Edits to a minibinder against a Bacteroidota DUF1569 domain-containing protein

The surface covered by the binder was a stretch of neighbouring helices, with aliphatic side chains in the middle and acidic ones around the edge. It belongs to a DUF1569 domain-containing protein from Bacteroidota, and the sequence used may be just one domain of that protein. All structures and outcomes here were computed, and none comes from a binding experiment.

Target sequence: MSDFLSPNLETFLGKLADLSSDTSPEWGSMNAQQMIEHLSNSMDLSIGELKVELSIPEEKVAGAVAYLHSEKPFPKGFKVNYAPENPSLRNKNLEAAIDELTIKWIAFQEYYANTPDASNLHPVYGELNEAAWLRVHSKHFTHHFLQFNL

Starting binder, 89 residues: SDEDEEEEREEIIEELEKILKQLEELAKEVAKSGNKRFVRKAIILIEIIINLMDGDSENPEALVKVIERLINLIKSLVDEDKEEKKKKQ

The starting design met the target with two helices. On binder helix 2, I44 and L45 rested against target I106, I48 covered L9 and E10, N51 and L52 also met E10, and R40 formed a salt bridge with E110. On binder helix 3, V66 and L70 lay against target L13, with V66 also reaching A17, while R69 touched I98 and L73 sat over D99, T102 and I103. Each trial edited the baseline, meaning the best design up to that point, and was compared with it.

Trial 1. When K41R was made, the binder was predicted to bind far better. The lysine on helix 2 had only grazed target E110, whereas the arginine formed a salt bridge with it and also lay against I106. Binder L77 picked up a contact with target I103 too. Arginine's longer reach and broad, flat head probably suited a spot where an acid sits beside a hydrophobic side chain. This design became the baseline.

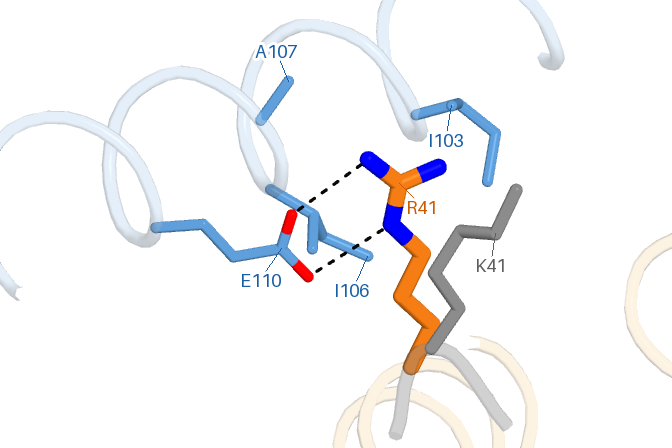
K41R near target I103, I106, A107 and E110, with the old side chain gray, the new one orange and target residues blue, as in all the close-ups. Here and below, any dashes link polar atoms that lie close in one sampled model; only those that persist from model to model count as bonds in the text.

Trial 2. The binder bearing R41Y was expected to engage the target less tightly than the baseline. Tyrosine kept the contact with target I106 but lost E110, and binder L45, I48 and L52 each lost a contact. New contacts from binder L63 and R69 evidently did not compensate. With lysine and tyrosine both trailing arginine, position 41 seemed to need charge and packing together. R41 stayed.

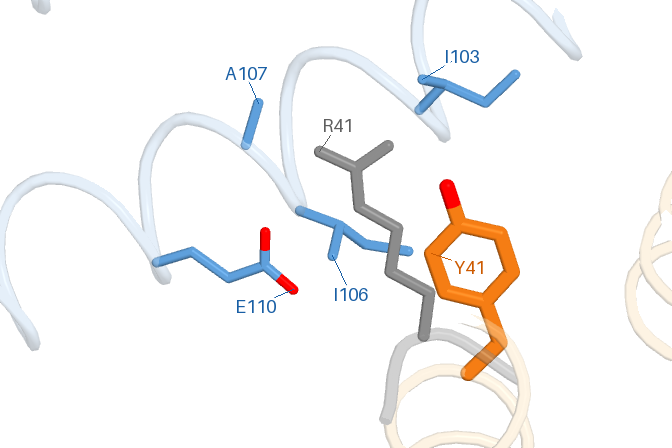
R41Y beside target I103, I106, A107 and E110.

Trial 3. For R40Q, L73F and L77E together, predicted binding was far lower. Q40 hydrogen-bonded to target N114, but on helix 3, F73 kept only I103 from leucine's wider footprint, and E77 let go of I103. The binder shifted, bringing its E58 near the like charge of target D18. Disturbing the hydrophobic cover of I103 may have mattered, though no single edit could be blamed. The set was dropped.

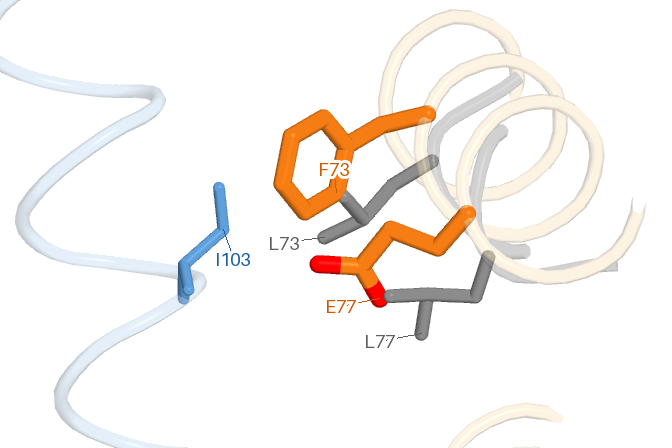
L73F and L77E near target I103, with the old binder superposed on the new pose.

Trial 4. With R37E, I48K and L77M, the binder was predicted to bind far worse. The variant could not be placed reliably on the target, so its contacts were unknown. In the baseline, binder R37 had paired with target E110, I48 had covered L9 and E10, and L77 had touched I103. An acid facing E110 and a charge over L9 were both plausible liabilities. None of the edits was kept.

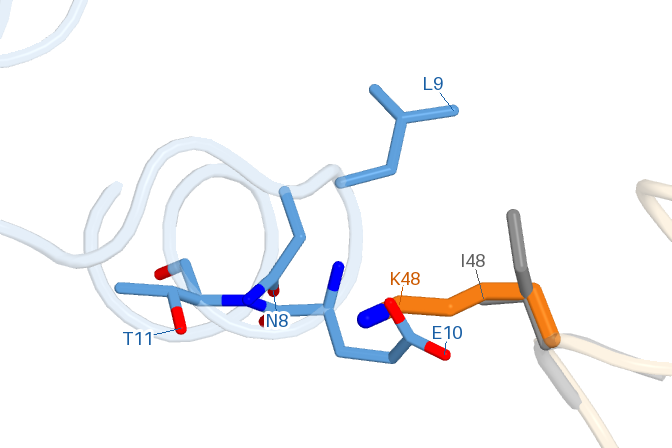
I48K overlaid on the earlier design's pose, near target N8, L9, E10 and T11.

Trial 5. The binder bearing L52H, A62M and R69N was modelled as engaging far less tightly than the baseline. No dependable binding arrangement emerged. Binder L52 had rested against target E10, A62 had brushed A17 and D18, and R69 had lain along I98 while pairing with E95. Polar replacements at 52 and 69 may have given up useful packing, but that was only a guess. The baseline stood.

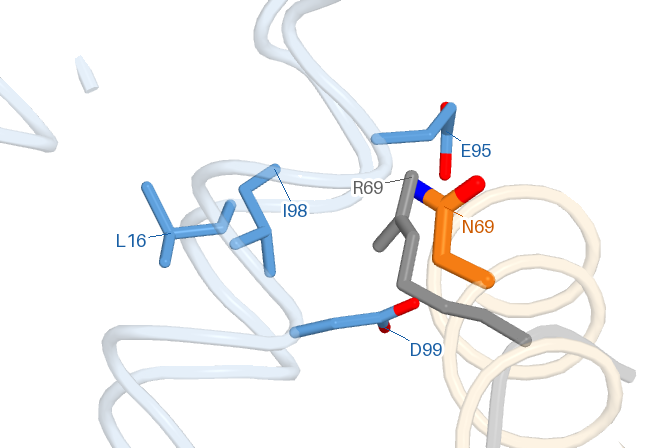
R69N overlaid on the earlier design's pose, near target L16, E95, I98 and D99.

Trial 6. For L70W, computed binding was far lower. The leucine on helix 3 had sat against target L13 in the middle of the interface, and with tryptophan the binder found no trustworthy placement. The large, rigid ring was probably too much for that space. L70 was retained.

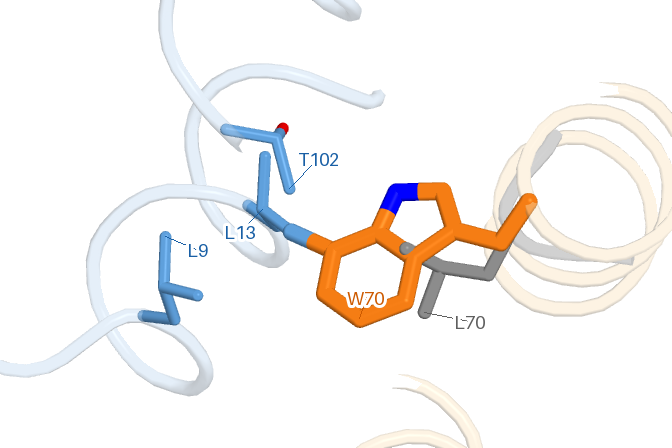
L70W with target L9, L13 and T102.

Trial 7. When A62L was made, the binder was predicted to bind about equally well. Leucine turned alanine's glancing approach to target A17 into a real contact, while binder L52 lost its contact with E10. This edge of the site apparently had room for more bulk without rewarding it. A62 stayed.

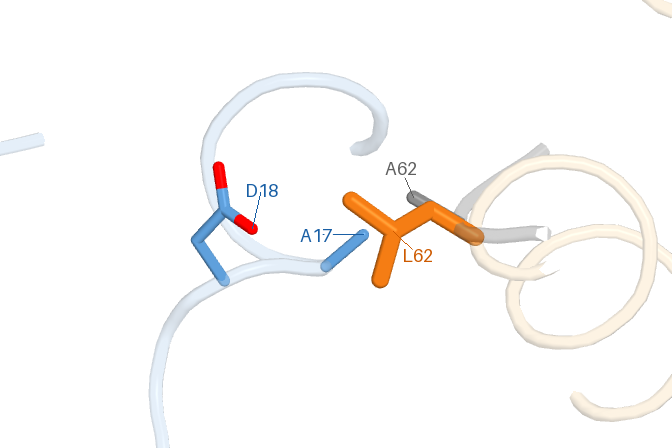
A62L next to target A17 and D18.

Trial 8. The binder bearing R37N, A62M and K65Y was expected to hold the target far less tightly than the baseline. M62 gained contacts with target G14 and A17, and Y65 settled against A17. However, N37 lost the salt bridge to E110, and binder I48 came away from L9. Those losses may have outweighed the packing at the edge and R69's new polar contacts with target E95 and D99. The edits were discarded.

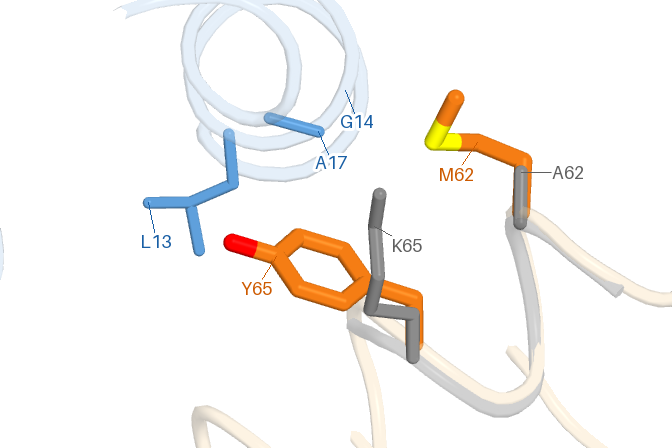
A62M and K65Y near target L13, G14 and A17, with the old binder superposed on the new pose.

Trial 9. For R40N, I48Y and V66A, predicted binding was far lower. Y48 kept target L9 and E10 and added hydrogen bonds to W105 and Q109. Meanwhile N40 made no lasting contact, A66 still touched L13 but no longer reached A17, and binder L77 left I103. Thinner packing along helix 3 possibly cost more than the hydrogen bonds returned, but tyrosine was never tested alone. The baseline was unchanged.

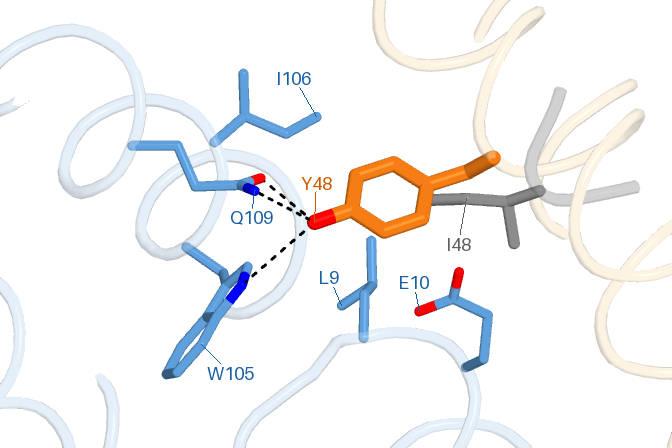
I48Y among target L9, E10, W105, I106 and Q109.

Trial 10. With E15R, I48L and S76K, the binder was predicted to bind better. K76 on helix 3 formed a salt bridge with target D99, where serine had made no lasting contact. L48 covered L9 and E10 as isoleucine had, and position 15 on helix 1 stayed off the target. The new charge pair was the most visible explanation, though leucine's shape or the more positive overall charge could have contributed. All three edits entered the baseline.

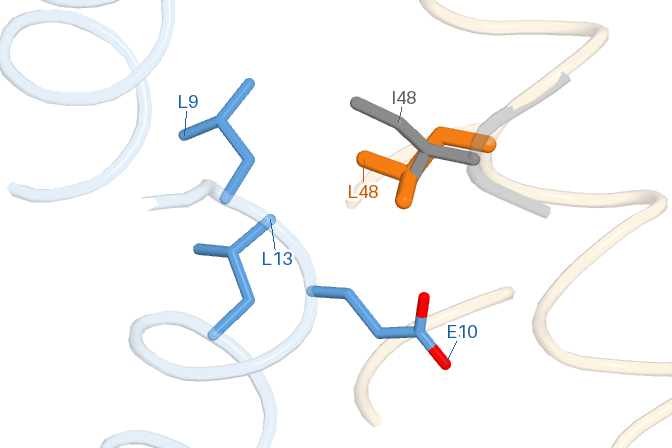
I48L against target L9, E10 and L13.

Trial 11. The binder bearing K85Q was modelled as engaging about as tightly as the baseline. Neither residue, near the end of helix 3, made a lasting contact with the target, which probably explained the indifference. K85 stayed.

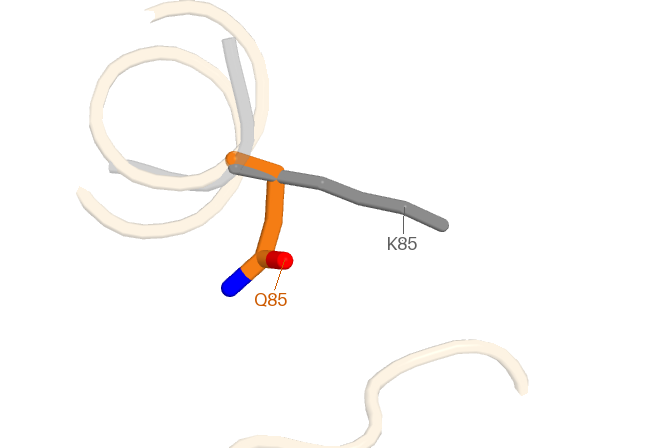
K85Q, with no target residue close enough to be drawn.

Trial 12. For R69F, computed binding was roughly steady. Arginine had touched target I98, and phenylalanine spread over L13, I98 and D99. Binder K76 gained a salt bridge with E95, but L48 lost E10 and L73 lost I103. The changes seemed to cancel, suggesting that a charge was not essential at 69. R69 was kept.

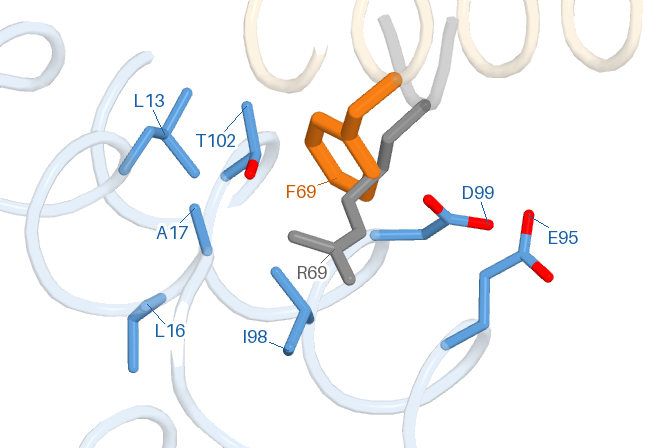
R69F among target L13, L16, A17, E95, I98, D99 and T102.

Trial 13. When A62I was made, the binder was predicted to bind about equally well. Isoleucine leaned on target G14, and binder K65 gained a contact with A17. As with leucine, extra packing at this edge seemed to add little, and alanine remained.

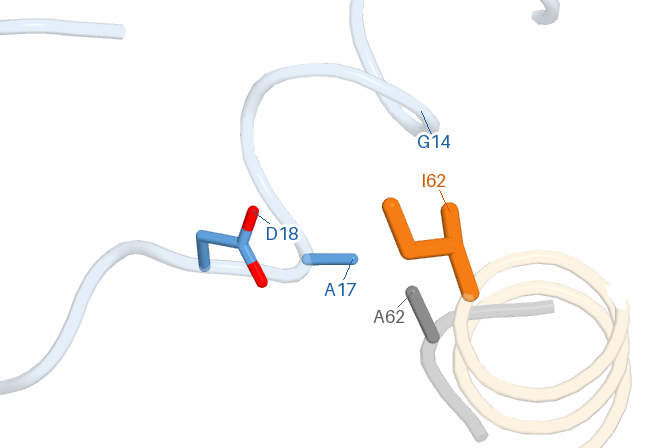
A62I near target G14, A17 and D18.

Trial 14. The binder bearing R37K was expected to engage about as tightly as the baseline. By then R37 only skimmed target E110, which was paired with binder R40 and R41. Lysine made no lasting contact but kept the positive charge, so probably little was given up. R37 stayed.

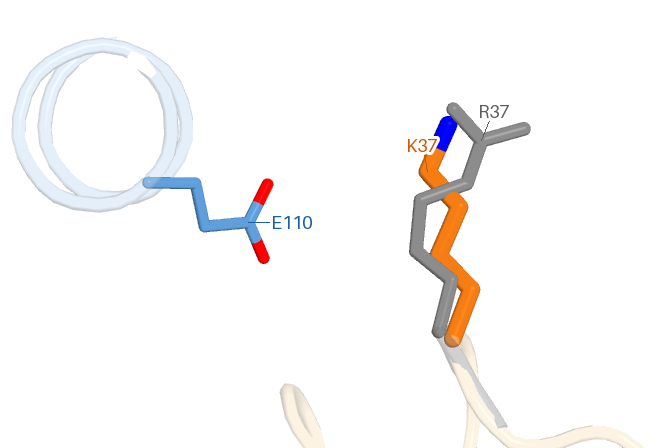
R37K and target E110.

Trial 15. For L45V, L70M and K76L, predicted binding was far lower. The shorter V45 hardly reached target I106, L76 lost the salt bridge to D99, and binder L77 slipped off I103. M70 still met L13, and binder R37 regained its bridge to E110. Lost packing and the lost D99 pairing were both reasonable suspects. The set was not adopted.

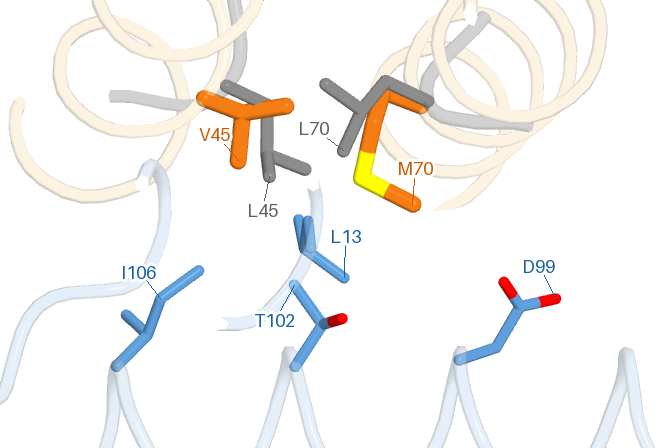
L70M and L45V with target L13, D99, T102 and I106.

Trial 16. With R37S, R40H and L45A, the binder was predicted to bind far worse. S37 hydrogen-bonded to target E110 and H40 leaned on it, but the salt bridge from position 40 was gone. A45 scarcely reached I106, and binder L73 and L77 lost D99 and I103 respectively, although I44 and R69 gained contacts. Less charge near E110 and less cover over I106 probably both hurt. The baseline stood.

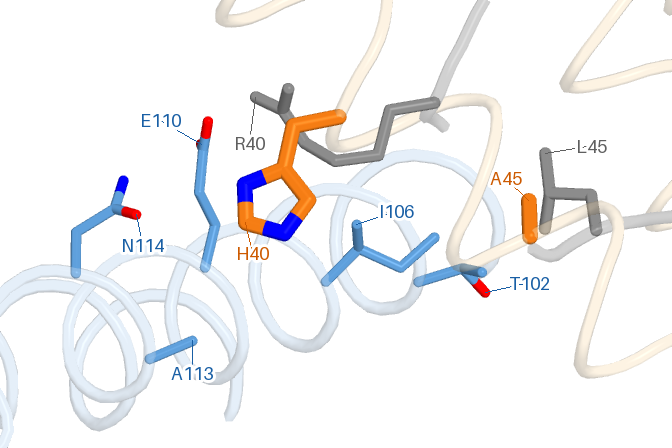
R40H and L45A near target T102, I106, E110, A113 and N114.

The best design overall was the one from trial 10, carrying E15R, K41R, I48L and S76K. It had a confidently modelled interface and was predicted to bind far better than the starting design.

Final binder: SDEDEEEEREEIIERLEKILKQLEELAKEVAKSGNKRFVRRAIILIELIINLMDGDSENPEALVKVIERLINLIKKLVDEDKEEKKKKQ

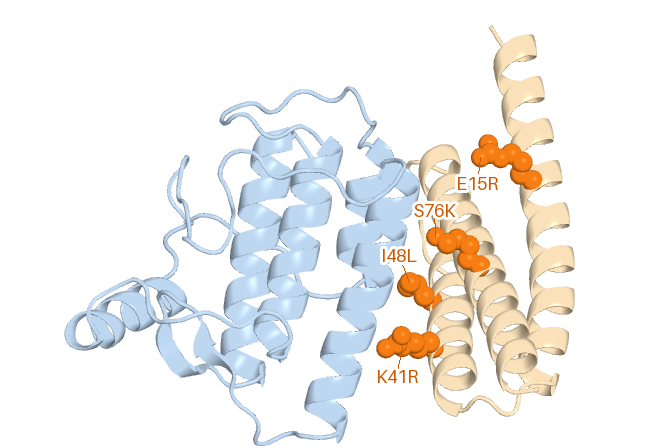
The final complex, with the target pale blue, the binder pale orange and side chains that differ from the start shown as orange spheres.

For this target, the predictions favored an aliphatic centre with positive charges at its rim. The centre was carried by binder I44 and L45 on target I106, L48 and L52 around L9 and E10, V66 and L70 on L13, and L73 and L77 on I103. At the rim, arginine at binder position 41 was the clearest preference, pairing with target E110 while covering I106. R40 shared that acid, and K76 paired with D99. Binder positions 62, 69 and 85 tolerated some change without predicted gain, as did lysine at 37.

The predictions argued against tryptophan at binder position 70 and tyrosine at 41. Less certainly, since these edits came in groups, they disfavored shrinking L45 or V66, putting charges at 48 or 77, and removing the positive charges that faced target E110 and D99.